Nanobody substitutions against a Klebsiella alpha-L-rhamnosidase family protein

A lysine on a target strand, flanked in the starting model by glutamates from two nanobody loops, was the most distinctive residue of this site. The target was an alpha-L-rhamnosidase family protein from Klebsiella, possibly a single domain of it. Every structure and binding effect described here came from computation, and none was measured.

Target sequence: MLSINYQTENIIVDHLPIMVCWSTNYPQKSFSIKVYKGAELVSLIAREGNNTIVTLDAISLQSFTSYTIEVLTHGDNGENNVFKNSFYDQ

Starting nanobody (VHH): QVQLQESGGGLVQAGGSLRLSCAASGSSFSDYDMGWYRQAPGKQRELVAVIEGSSALYADSVKGRFTISRDNAKNTVYLQMDSLRPEDTAVYYCNAETRGDYREEYWGQGTQVTVSS

Numbering ran sequentially along each chain, without an antibody scheme. The lysine, target Lys34, formed salt bridges with binder Glu52 in CDR2 and Glu97 in CDR3. The binder's framework and CDR2 covered target Tyr36, Leu41, Leu44 and Ala46, while CDR3 reached across to target Glu70, Leu72, His74, Asn80, Val82 and Lys84. Each candidate carried substitutions in the binder and was compared with the reference, the best design up to that point, initially the starting nanobody.

Candidate 1. p.Asp101Gly in CDR3 was predicted to be severely damaging. Asp101 had formed a salt bridge with target Lys84, and with glycine no reliable binding pose emerged. Losing the charge, loosening the loop backbone, or both could have been responsible. Asp101 was retained.

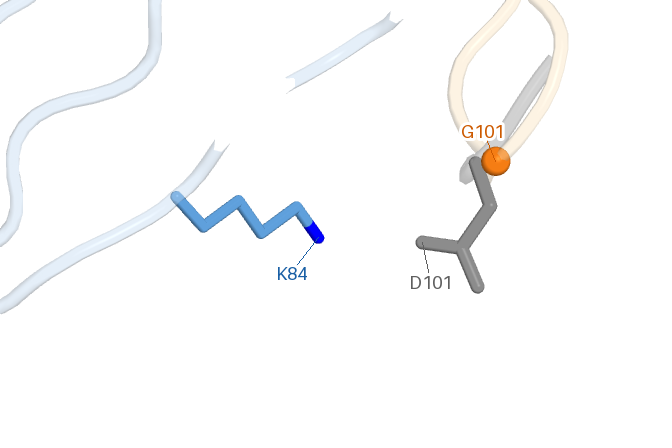
Position 101 in p.Asp101Gly beside target Lys84, with the old side chain gray, the new one orange and target residues blue, as in all close-ups. Throughout, dashed lines are the polar contacts of just the one model drawn; a bond that most other predictions lack is treated as absent in the text.

Candidate 2. p.Gly100Gln, one step earlier in CDR3, was predicted to be damaging and was dropped. Gly100 had only grazed target Val82, yet the glutamine variant could not be placed with confidence. The loop may have needed glycine's small size or its access to unusual backbone angles.

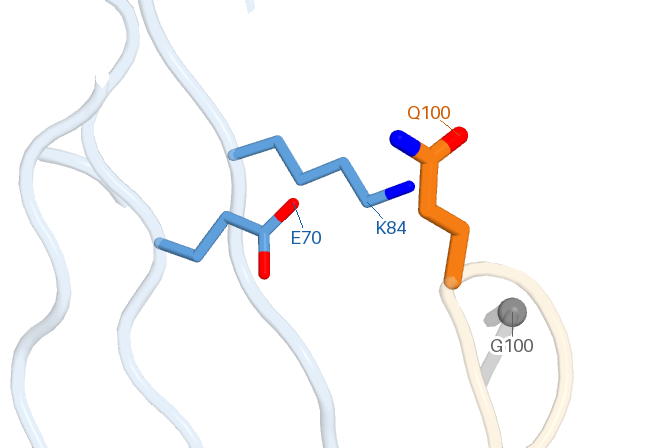
The p.Gly100Gln substitution with target Glu70 and Lys84.

Candidate 3. p.Val50Phe in CDR2 was predicted to be tolerated, with no real gain. Valine had rested against target Leu44, and the larger ring also reached Lys34 and Leu41. The hydrophobic patch evidently had room for an aromatic group, but wider contact did not improve this design, and the reference kept Val50.

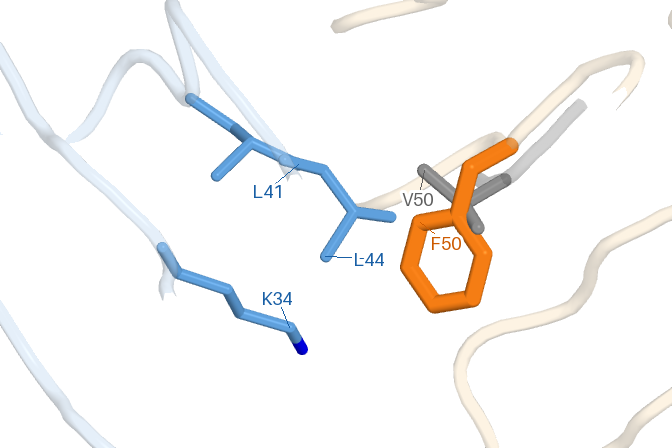
The p.Val50Phe substitution with target Lys34, Leu41 and Leu44.

Candidate 4. p.Leu57Trp in CDR2 was rejected, as it was predicted to be damaging. Leu57 had lain along target Leu41, Val42, Ser43 and Leu44, whereas tryptophan left the pose uncertain. Its broad, rigid ring was probably too large to sit against that strand.

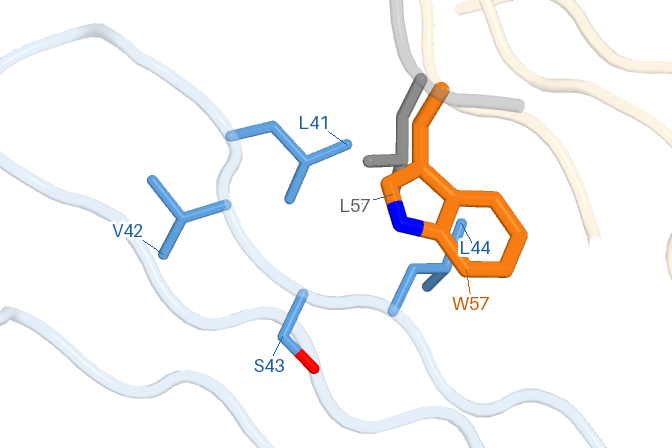
The p.Leu57Trp substitution with target Leu41, Val42, Ser43 and Leu44.

Candidate 5. p.Tyr102Arg in CDR3 made little difference and was predicted to be tolerated. Arginine preserved the tyrosine's contact with target Asn80 and added a hydrogen bond to the backbone of target Gly78. The aromatic ring therefore seemed dispensable, but the new bond brought no net benefit, and the reference was unchanged.

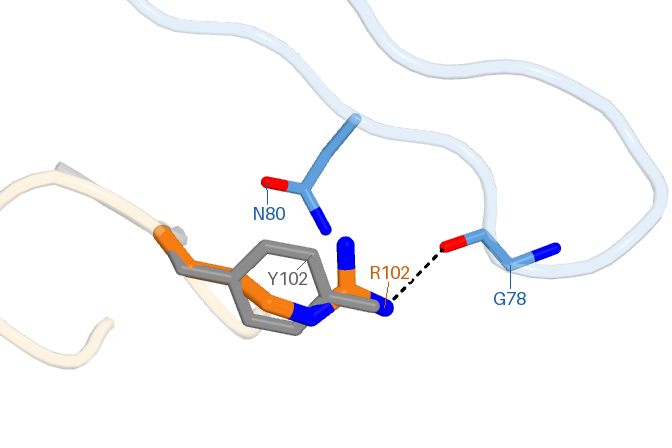
The p.Tyr102Arg substitution with target Gly78 and Asn80.

Candidate 6. p.Tyr102Leu + p.Arg103Thr in CDR3 was predicted to be severely damaging and was discarded. No dependable pose remained. Tyr102 had touched target Asn80. Arg103, despite the nearby positive charges of target Lys34 and Lys84, had formed a salt bridge with Glu70, lain across Leu72 and Val82, and bonded through its backbone to Asn80. Threonine lacks that charge and reach, making it the likelier culprit, although the pair was not separated.

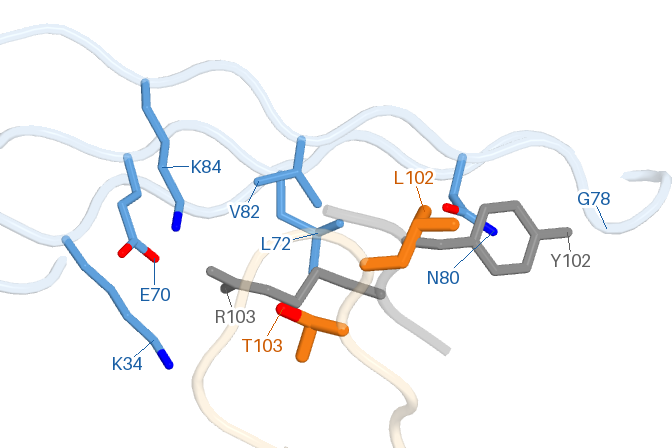
The p.Tyr102Leu + p.Arg103Thr pair with target residues including Glu70, Leu72, Asn80 and Val82.

Candidate 7. p.Ser55Leu in CDR2 was predicted to be highly damaging, so serine stayed. Ser55 had just brushed target Glu40 and Leu41, and the leucine variant gave no trustworthy pose. Such light contact did not necessarily mean spare room: a small polar residue may have been needed to fit this part of the loop against the target.

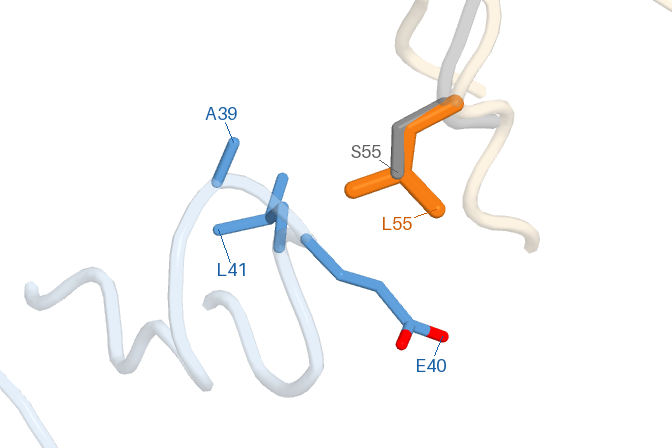
The p.Ser55Leu variant laid onto the reference pose, with target Ala39, Glu40 and Leu41.

Candidate 8. p.Leu57Val + p.Tyr102Asp, in CDR2 and CDR3, was predicted to be advantageous and became the reference. Contact actually shrank. Where leucine had spanned target Leu41 to Leu44, valine met only Leu41, and Asp102 made much lighter contact with target Asn80 than tyrosine had. Smaller side chains may have let the loops settle more easily, but this comparison could not assign the gain to either substitution.

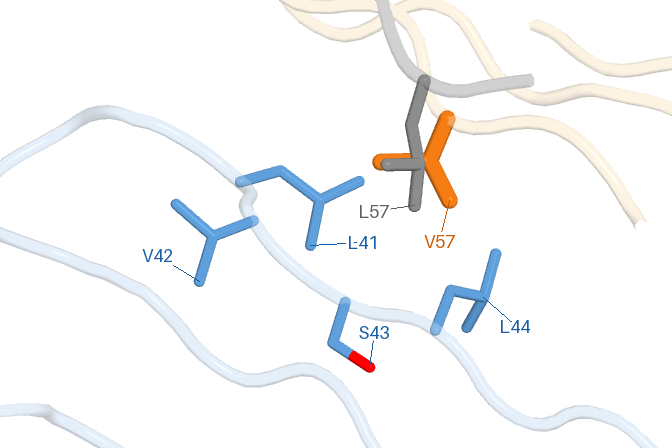
The p.Leu57Val substitution with target Leu41, Val42, Ser43 and Leu44.

Candidate 9. p.Asp33Leu in CDR1 was predicted to be severely damaging and was not kept. Aspartate had sat at the margin of target Lys34, and leucine pressed against it. Binder Glu52 lost its salt bridge to Lys34 and its contact with target Leu41, and binder Arg103 lost its backbone hydrogen bond to target Asn80. Replacing an acid with hydrophobic bulk apparently disturbed the polar arrangement around the lysine.

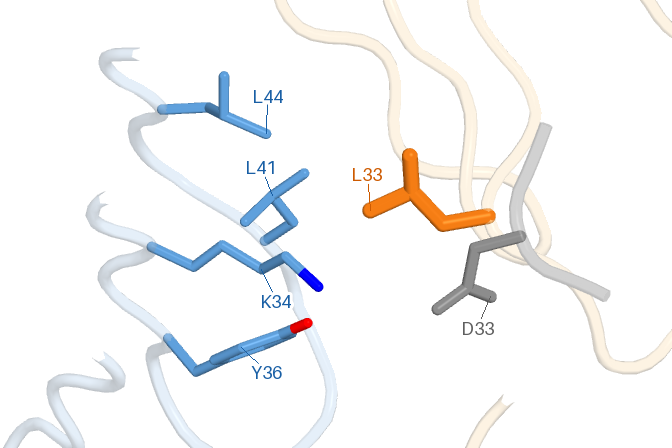
The p.Asp33Leu substitution with target Lys34, Tyr36, Leu41 and Leu44.

Candidate 10. p.Val57Leu + p.Glu105Asn, in CDR2 and CDR3, was predicted to be strongly damaging and was set aside. Leu57 regained contact along target Leu41 to Leu44, but the shorter Asn105 only skimmed Leu72 and His74, where glutamate had leaned on His74. The pose also shifted. Either substitution, or both, could have moved the binder.

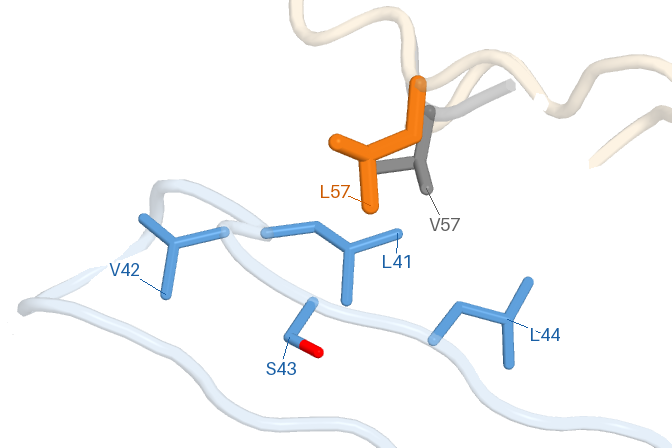
The p.Val57Leu substitution with target Leu41, Val42, Ser43 and Leu44.

Candidate 11. p.Val57Phe was predicted to be severely damaging, and Val57 remained. Valine's contact with target Leu41 gave way to an unresolved pose. Like tryptophan before it, phenylalanine suggested that an aromatic ring exceeded the space at this CDR2 position.

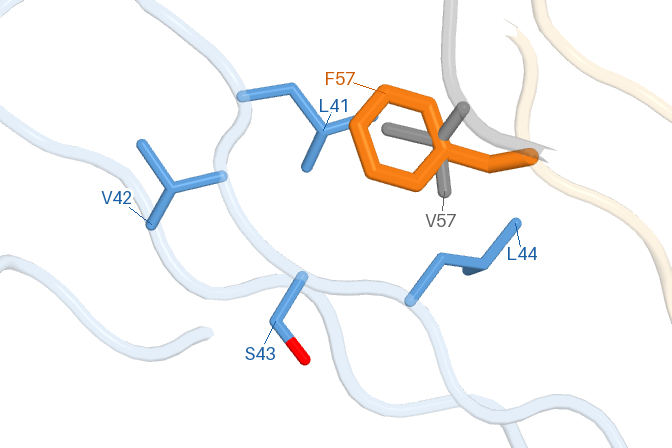
The p.Val57Phe substitution with target Leu41, Val42, Ser43 and Leu44.

Candidate 12. p.Glu104Val in CDR3 was predicted to be tolerated but no better, and it was not adopted. Neither side chain made lasting contact with the target, although binder Val57 picked up target Val42 elsewhere. The charge at position 104 appeared to matter little.

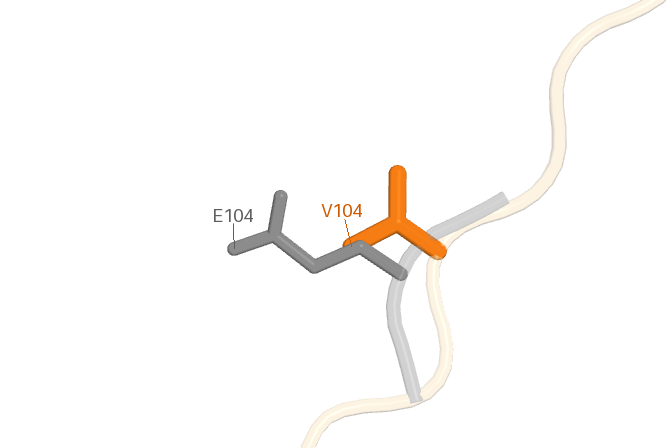
The p.Glu104Val substitution, with no target residue close enough to be drawn.

Candidate 13. p.Ser55Met in CDR2 was discarded after it was predicted to be highly damaging. In this reference Ser55 sat against target Leu41, and with methionine no convincing pose was found. A flexible, unbranched chain thus failed as leucine had, pointing to size or the missing hydroxyl as the problem.

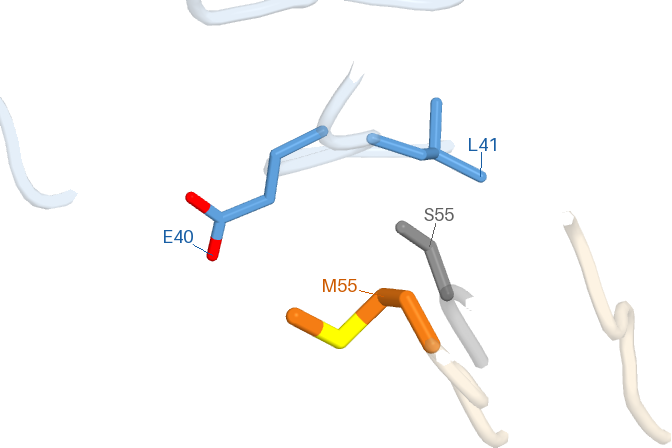
The p.Ser55Met substitution with target Glu40 and Leu41.

Candidate 14. p.Glu105Leu in CDR3 was predicted to be advantageous and was carried forward as the new reference. Leucine maintained the contact with target His74, and binder Arg103 gained a backbone hydrogen bond to that residue. In CDR2, Ser55 added contact with target Glu40 and Val57 with Val42. A nonpolar side chain can cover a histidine ring without the cost of shielding a charge from water, which may have helped CDR3 seat more closely.

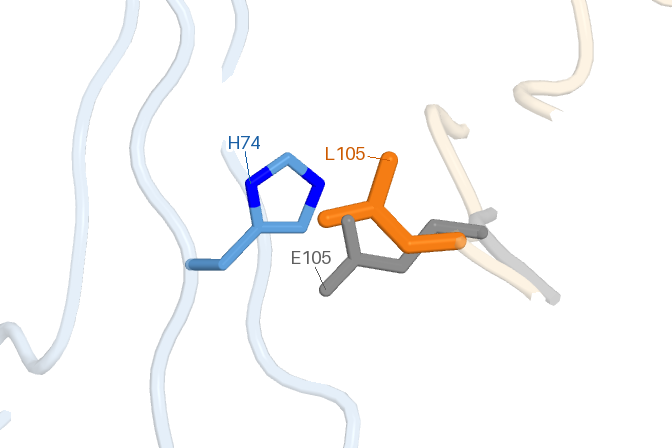
The p.Glu105Leu substitution with target His74.

Candidate 15. p.Asp33Ala + p.Leu105Asp, in CDR1 and CDR3, was predicted to be severely damaging and was rejected. Ala33 stayed marginal to target Lys34, as aspartate had been, while Asp105 nearly lost touch with target His74. The backbone bond from binder Arg103 to His74 disappeared, as did the contacts of binder Glu52 with target Leu41 and binder Ser55 with target Glu40. Poorer cover of His74 and removal of an acid near Lys34 were both plausible causes.

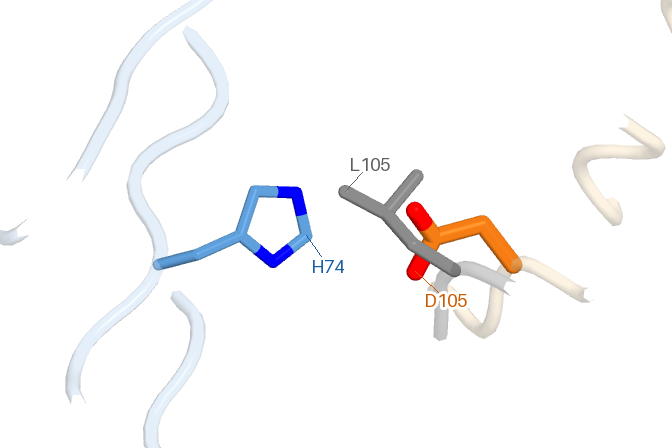
The p.Leu105Asp substitution with target His74.

Candidate 16. p.Val50Phe, now alongside Val57, Asp102 and Leu105, was predicted to be advantageous and entered the reference. Phenylalanine lay against target Leu44, as valine had, while binder Glu52 lost contact with target Leu41 and binder Ser55 with target Glu40. These contacts did not explain the gain. Since the same substitution had been neutral in candidate 3, its value seemed to depend on the background, perhaps on the smaller residue at position 57 sharing the Leu44 patch.

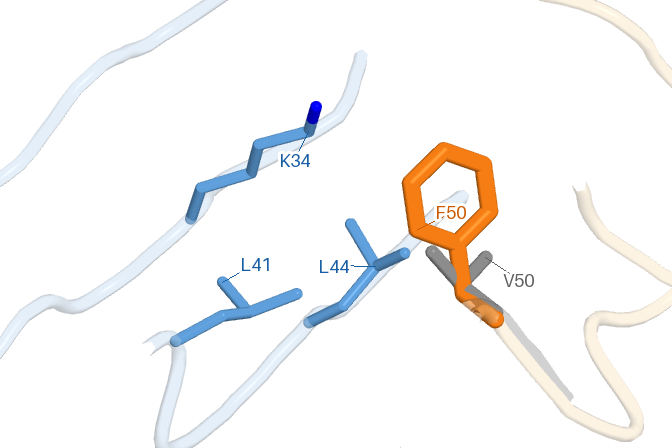
The p.Val50Phe substitution with target Lys34, Leu41 and Leu44.

Candidate 17. p.Val57Leu, this time alone, was predicted to be damaging, so valine was retained. Val57 had contacted target Leu41, Val42 and Leu44, and leucine added Ser43. Binder Leu47 also reached target Ala46, and binder Phe50 reached Lys34 and Leu41. The broader footprint did not pay, possibly because the longer side chain fitted less comfortably. In this background, valine was preferable in its own right.

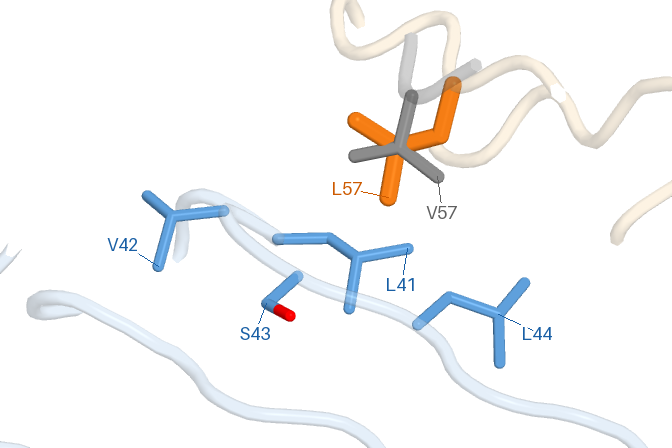
The p.Val57Leu substitution with target Leu41, Val42, Ser43 and Leu44.

Candidate 18. p.Arg103His in CDR3 was predicted to be strongly damaging and was dropped. Histidine kept the contacts with target Leu72 and Val82 and the backbone bond to His74, but lost the salt bridge to Glu70 and the backbone bond to Asn80. Binder Asp102 switched from bonding Asn80 through its side chain to using its backbone. Relief from the like charges of target Lys34 and Lys84 did not compensate, suggesting that arginine's reach to Glu70 mattered more.

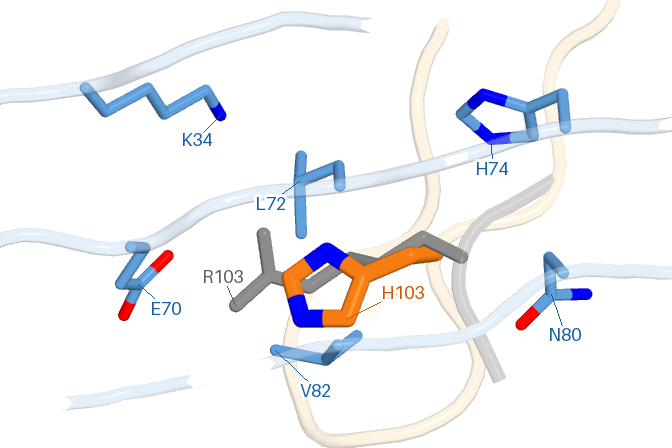
The p.Arg103His substitution with target residues including Glu70, Leu72, His74, Asn80 and Val82.

Candidate 19. p.Val57Ala in CDR2 was predicted to be damaging and left the reference unchanged. Alanine still met target Leu41 but no longer reached Val42 or Leu44. With larger residues also faring worse, valine appeared to be the size that covered this strand without crowding it.

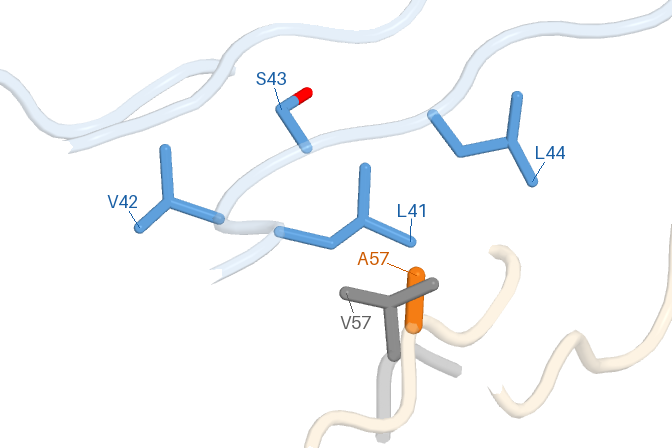
The p.Val57Ala substitution with target Leu41, Val42, Ser43 and Leu44.

The best design overall was candidate 16, carrying p.Val50Phe + p.Leu57Val + p.Tyr102Asp + p.Glu105Leu. It was predicted to be far better than the starting nanobody, and its interface was modelled with confidence.

Final nanobody: QVQLQESGGGLVQAGGSLRLSCAASGSSFSDYDMGWYRQAPGKQRELVAFIEGSSAVYADSVKGRFTISRDNAKNTVYLQMDSLRPEDTAVYYCNAETRGDDRELYWGQGTQVTVSS

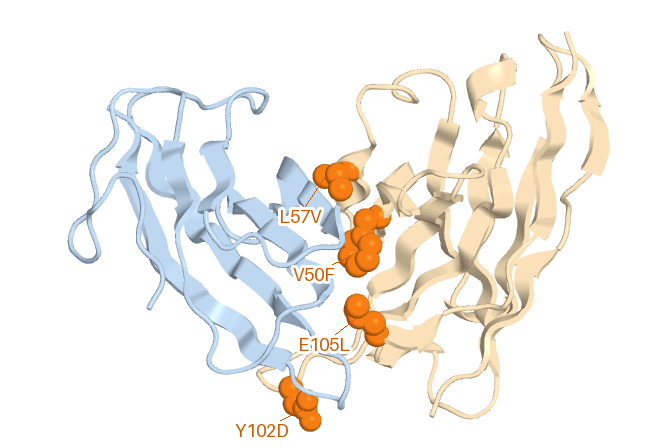
The whole final complex, with the target pale blue, the binder pale orange and side chains that differ from the start as orange spheres.

The predictions favored a binder that combined well-sized hydrophobic side chains with complementary charges. Over target Leu41, Val42 and Leu44, they favored compact Val57 with aromatic Phe50, and a small Ser55, whose hydroxyl bonded to the Leu41 backbone in the final model. Target Lys34 was held by binder Glu52 and Glu97, with Glu52 also hydrogen-bonded to target Tyr36. From the framework, Leu47 met target Leu44, Tyr37 met Ala46, and Arg45 paired with Glu48. These framework residues and the glutamates at Lys34 were never varied, so their importance rested on modelled contacts alone.

In CDR3, the predictions favored long, positive Arg103 to reach target Glu70 across Leu72 and Val82, and nonpolar Leu105 against target His74. Position 102 was more permissive, ending as an aspartate hydrogen-bonded to target Asn80, and position 104 accepted valine. Asp33, Gly100 and Asp101 were best left alone, although none was among the main final contacts. The predictions argued against bulk at binder positions 33, 55 and 100, aromatic rings or alanine at 57, and shorter replacements for Arg103. Short polar residues at 105 also looked unfavorable, though they were tested only in pairs. Above all, the predictions favored side chains that fitted their space over those that merely touched more of the target.